Trp115 stands out on this face of YhdZ, an uncharacterized amino-acid ABC transporter ATP-binding protein from Escherichia coli. Its broad indole ring shares the site with the target's Phe94, Phe100 and several charged residues. Structures and shifts in binding here all come from a computer's assessment of predicted complexes, with nothing measured.

Target: MSQILLQPANAMITLENVNKWYGQFHVLKNINLTVQPGERIVLCGPSGSGKSTTIRCINHLEEHQQGRIVVDGIELNEDIRNIERVRQEVGMVFQHFNLFPHLTVLQNCTLAPIWVRKMPKKEAEDLAVHYLERVRIAEHAHKFPGQISGGQQQRVAIARSLCMKPKIMLFDEPTSALDPEMVKEVLDTMIGLAQSGMTMLCVTHEMGFARTVADRVIFMDRGEIVEQAAPDEFFAHPKSERTRAFLSQVIH

Starting 85-residue minibinder: MTEEQKLRLNAEKENALIVYKLSGEKGKSAQKIVDVLLKKYEDHEELKKEINEEYISTMILFLNGQTKEALEEYAKEVDEELKAN

Each candidate is built on the incumbent, the best design so far, and compared with it.

## Positions 57, 61 and 66

Q: What comes of changing serine 57 to isoleucine, leucine 61 to methionine and glutamine 66 to valine?

A: The candidate ranks lower. Ile57 keeps serine's partners, target Leu61 and Phe94, but Met61 loses target Arg87 and Met92. Val66 still touches target Trp115 but cannot hydrogen-bond to its backbone as glutamine does. Either loss could matter.

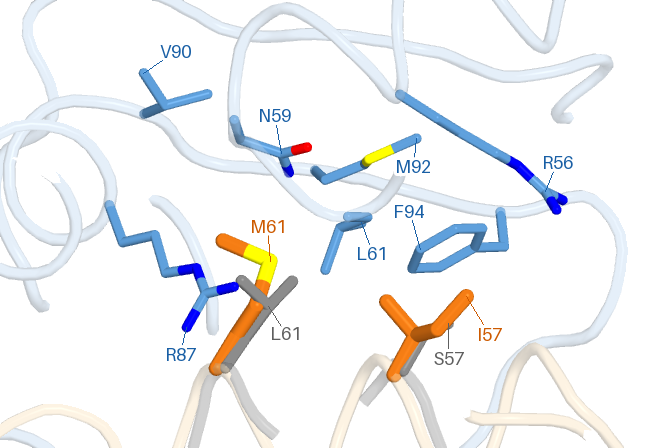
Leucine 61 to methionine and serine 57 to isoleucine near target Leu61, Arg87, Met92 and Phe94, with old side chains gray, new ones orange and target residues blue. Dashes in these pictures mark polar contacts in a single prediction; the text follows the consensus of the predictions, so the two can differ.

## Position 50

Q: How does glutamate 50 to arginine fare in helix 3?

A: Predicted binding is reduced. Arginine rests against target Pro101, which glutamate only grazes, but binder Glu54 loses its hydrogen bond to target Asn98 and binder Leu71 leaves target Trp115. Those losses may outweigh the gain.

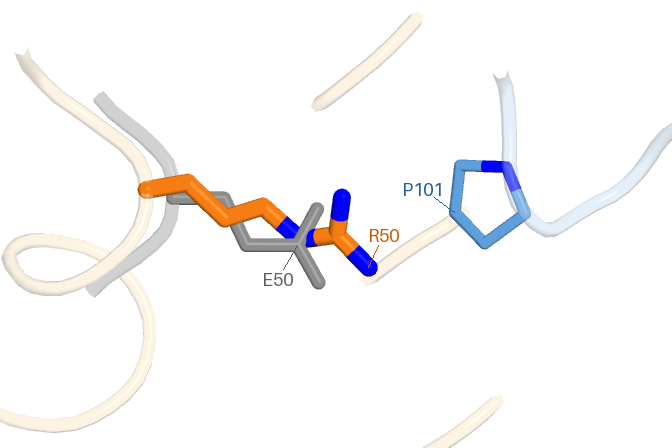
Glutamate 50 to arginine beside target Pro101.

## Positions 58 and 62

Q: What about threonine 58 to isoleucine with phenylalanine 62 to tryptophan, both in helix 4?

A: The pair is computed to be unfavorable. Ile58 adds target Phe94, while Trp62 keeps target Phe100 and Leu111 but loses Ala112. The larger ring may fit poorly, though neither change is tested alone.

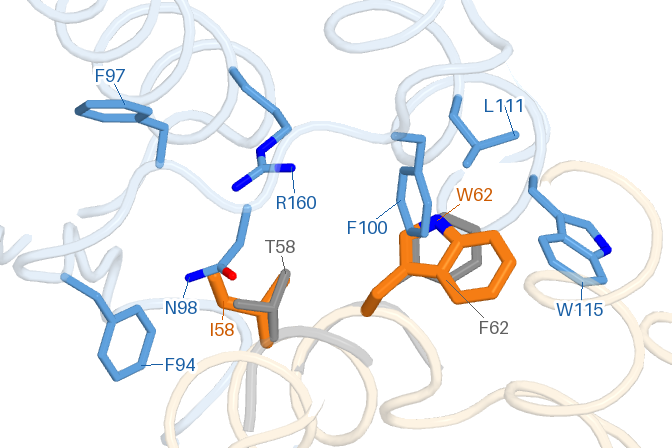
Phenylalanine 62 to tryptophan and threonine 58 to isoleucine near target Phe94, Asn98, Phe100 and Leu111.

## Position 62

Q: And phenylalanine 62 to glutamate?

A: This ranks lower. Glutamate forms a salt bridge with target Arg160 and still meets Phe100, but gives up Leu111 and Ala112. An ion pair probably cannot repay the cost of putting a charge in such greasy surroundings.

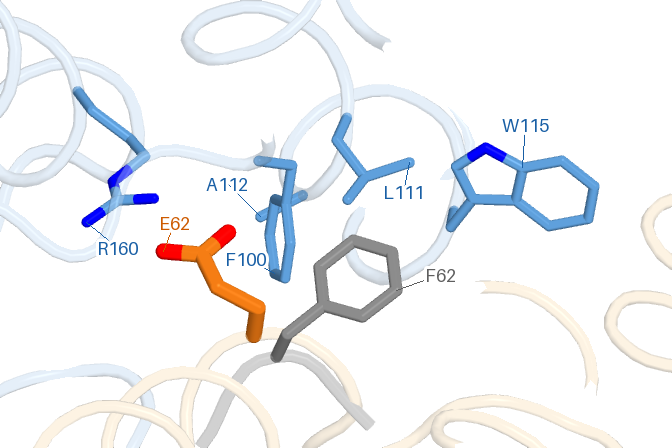
Phenylalanine 62 to glutamate among target Phe100, Leu111, Ala112 and Arg160.

## Position 12

Q: What does glutamate 12 to methionine do in helix 1?

A: Predicted binding is improved, making this the incumbent. Glutamate lies against target His102, and methionine reaches Phe100 as well. A flexible, nonpolar chain plausibly suits that aromatic surface better than a carboxylate.

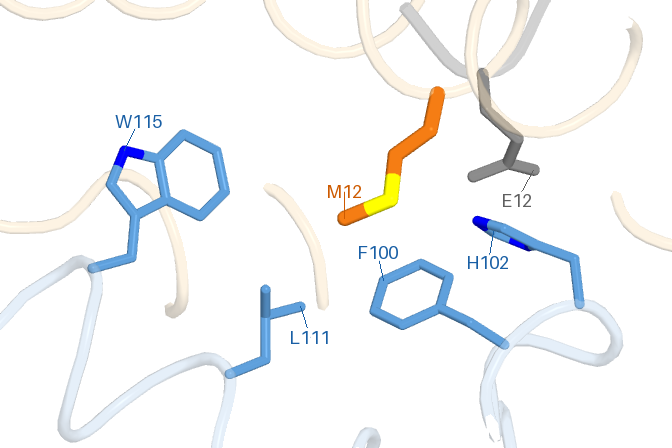
Glutamate 12 to methionine beside target Phe100 and His102.

## Position 57

Q: How does serine 57 to phenylalanine compare?

A: It ranks higher and is carried forward. The ring retains target Leu61 and Phe94 and adds Arg56, likely covering surface that serine is too small to reach. The gain comes despite binder Glu54 losing its hydrogen bond to target Asn98.

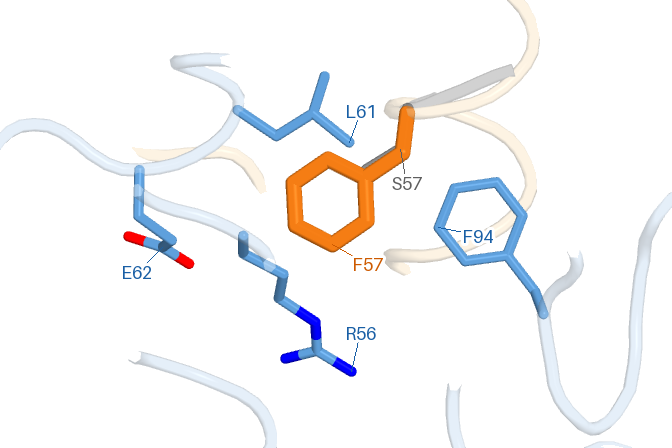
Serine 57 to phenylalanine near target Arg56, Leu61 and Phe94.

## Positions 9, 23 and 66

Q: What follows from leucine 9 to lysine, serine 23 to tryptophan and glutamine 66 to isoleucine?

A: The trio is computed to be favorable, and all three stay. Lys9 keeps leucine's contact with target His102. Trp23 reaches target Leu61, where serine has no stable partner. In its loop, Ile66 trades the hydrogen bond for nonpolar contact spanning target Trp115 and Val116. Added packing may explain the result, but the credit cannot be divided.

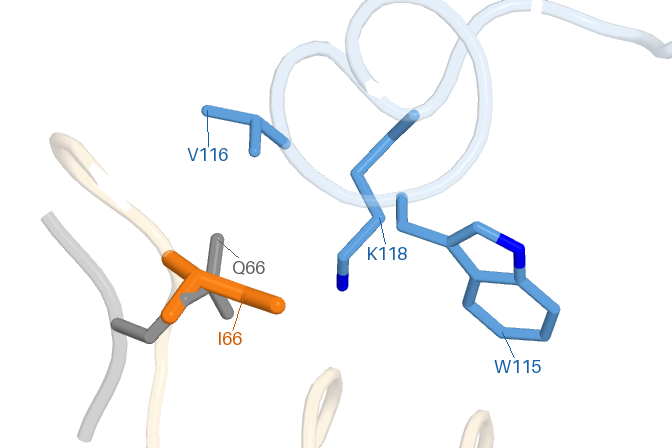
Glutamine 66 to isoleucine beside target Trp115 and Val116.

## Position 8

Q: Does arginine 8 to histidine make a difference?

A: Predicted binding is essentially unchanged, so arginine stays. Both side chains lie against target Pro101 and His102, suggesting that a full positive charge is unnecessary here.

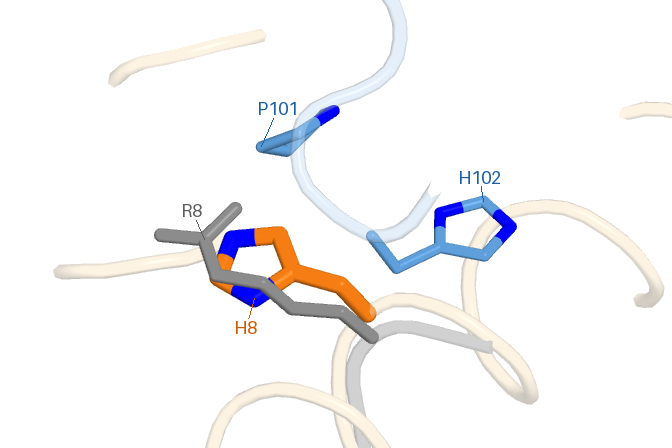
Arginine 8 to histidine next to target Pro101 and His102.

## Positions 12 and 64

Q: What happens with methionine 12 to glutamine and asparagine 64 to tyrosine?

A: Predicted binding is sharply reduced. In the incumbent, Met12 also reaches target Leu103 and Leu111, and the polar glutamine loses both. Tyr64 keeps target Arg87 but forfeits asparagine's contact with Glu84, including a hydrogen bond to its backbone. Either change, or both, could be responsible.

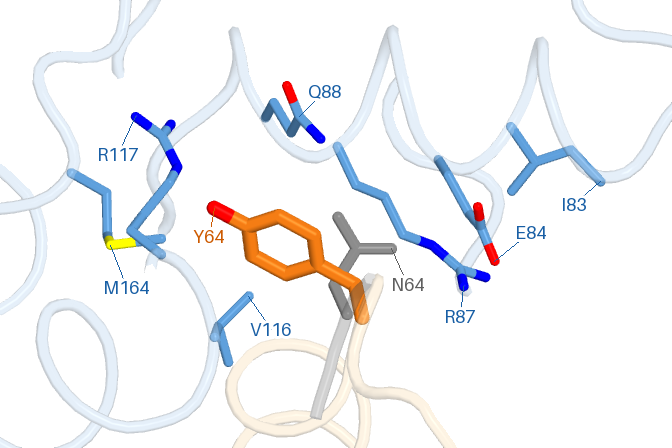
Asparagine 64 to tyrosine near target Glu84 and Arg87.

## Positions 8 and 62

Q: Where do arginine 8 to leucine and phenylalanine 62 to valine lead?

A: The candidate ranks higher and becomes the incumbent. Leu8 holds the same target Pro101 and His102. Val62 keeps target Leu111, drops Ala112 and picks up Phe100 and Arg160. Meanwhile, binder Trp23 moves from target Leu61 to Ile80, Ile83 and Glu84, hydrogen-bonding to the last. The compact valine may let the binder settle differently, but its effect is not separated from leucine's.

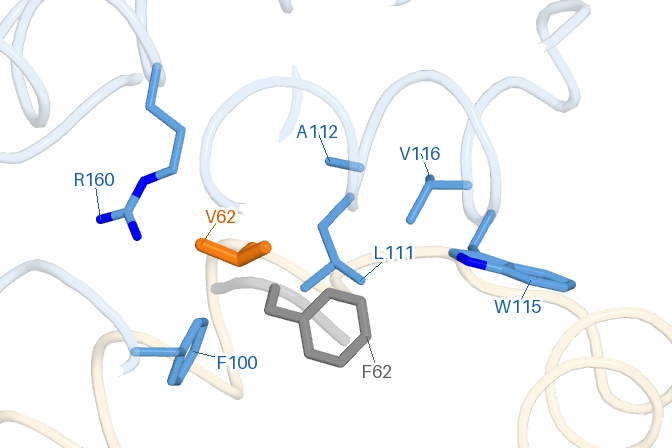
Phenylalanine 62 to valine among target Phe100, Leu111, Ala112 and Arg160.

## Position 23

Q: What is the effect of tryptophan 23 to glutamine?

A: Predicted binding is about the same, and tryptophan remains. Glutamine merely brushes target Ile80 and Arg87, giving up the ring's packing and its hydrogen bond to Glu84. The contacts do not explain why this costs so little.

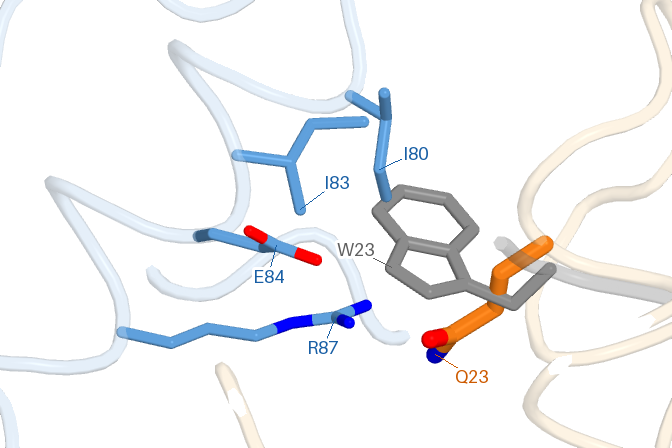
Tryptophan 23 to glutamine near target Ile80, Ile83, Glu84 and Arg87.

## Position 73

Q: How about glutamate 73 to valine in helix 5?

A: It ranks level with the incumbent and is not kept. Either residue leans on target Trp115, so a nonpolar side chain seems to offer no clear advantage here.

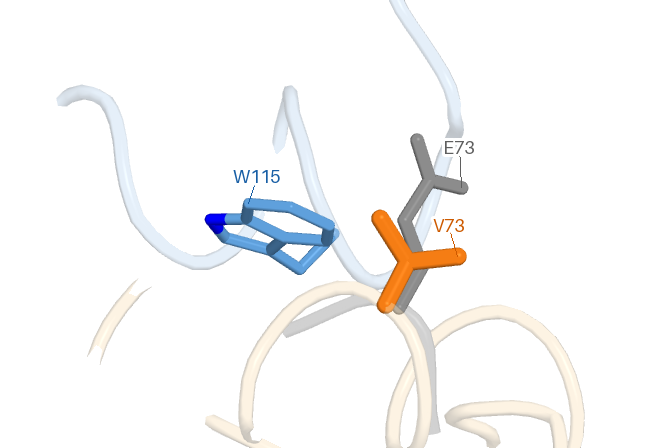
Glutamate 73 to valine beside target Trp115.

## Position 29

Q: What does serine 29 to isoleucine do in the loop before helix 2?

A: It is computed to be strongly unfavorable. Serine touches target Glu63, whereas isoleucine finds no lasting partner. Farther away, binder Leu8 loses target Pro101 and His102, hinting that the branched side chain disturbs the loop and shifts the binder.

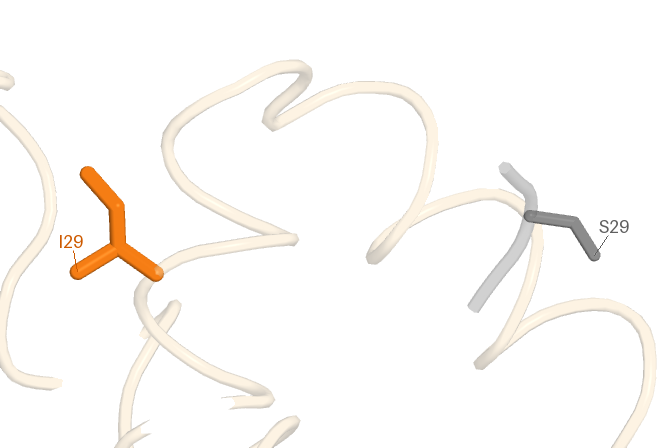
Serine 29 to isoleucine, with the old binder overlaid on the new pose and no target residue near enough to draw.

## Positions 31 and 53

Q: What results from glutamine 31 to arginine with glutamate 53 to lysine?

A: Predicted binding is roughly unchanged, and the incumbent stands. Arg31 loses glutamine's hydrogen bond to target Glu62, and Lys53 replaces a salt bridge to target Arg56 with a nearby like charge. Both look costly, so the contacts leave the tie unexplained.

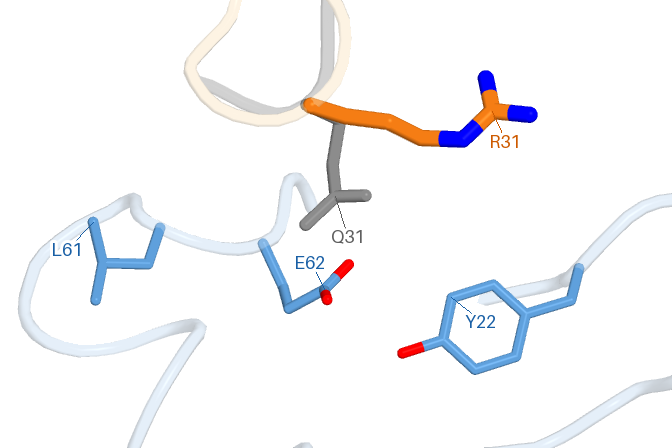
Glutamine 31 to arginine near target Leu61 and Glu62.

## Position 29 again

Q: And serine 29 to glycine?

A: The candidate ranks lower. Contact with target Glu63 disappears, and binder Trp23 comes away from target Ile80, Ile83 and Glu84. Since glycine and isoleucine both fall short, bulk alone is an unlikely explanation. Serine's small polar side chain may help position this loop.

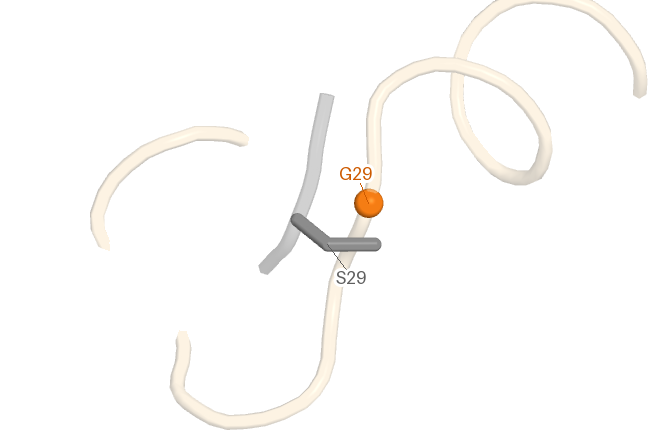
Serine 29 to glycine, with the old binder superimposed on the new pose and no target residue within drawing range.

## What the target wants

The best design carries Leu8, Lys9, Met12, Trp23, Phe57, Val62 and Ile66. It ranks far higher than the start, and its interface is predicted with confidence.

Final design: MTEEQKLLKNAMKENALIVYKLWGEKGKSAQKIVDVLLKKYEDHEELKKEINEEYIFTMILVLNGITKEALEEYAKEVDEELKAN

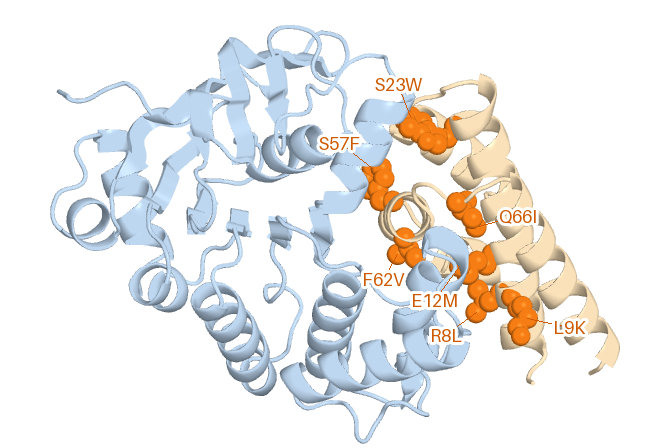
The whole final complex, with the target pale blue, the binder pale orange and side chains that differ from the start as orange spheres.

The predictions favor nonpolar cover for the target's aromatic residues. The clearest cases are binder Met12 against target Phe100 and His102, and binder Phe57 against target Leu61 and Phe94. Compact, nonpolar Val62 by target Leu111 and Ile66 on target Trp115 also feature, though each arrives with other changes.

They also favor keeping the binder's small polar Ser29 and, less certainly, its Asn64 and Leu61, which meet target Glu84 and Met92 respectively. Binder positions 8, 23 and 73 appear more tolerant. The choices to avoid are glutamate at 62, even with its salt bridge, arginine at 50, and isoleucine or glycine at 29.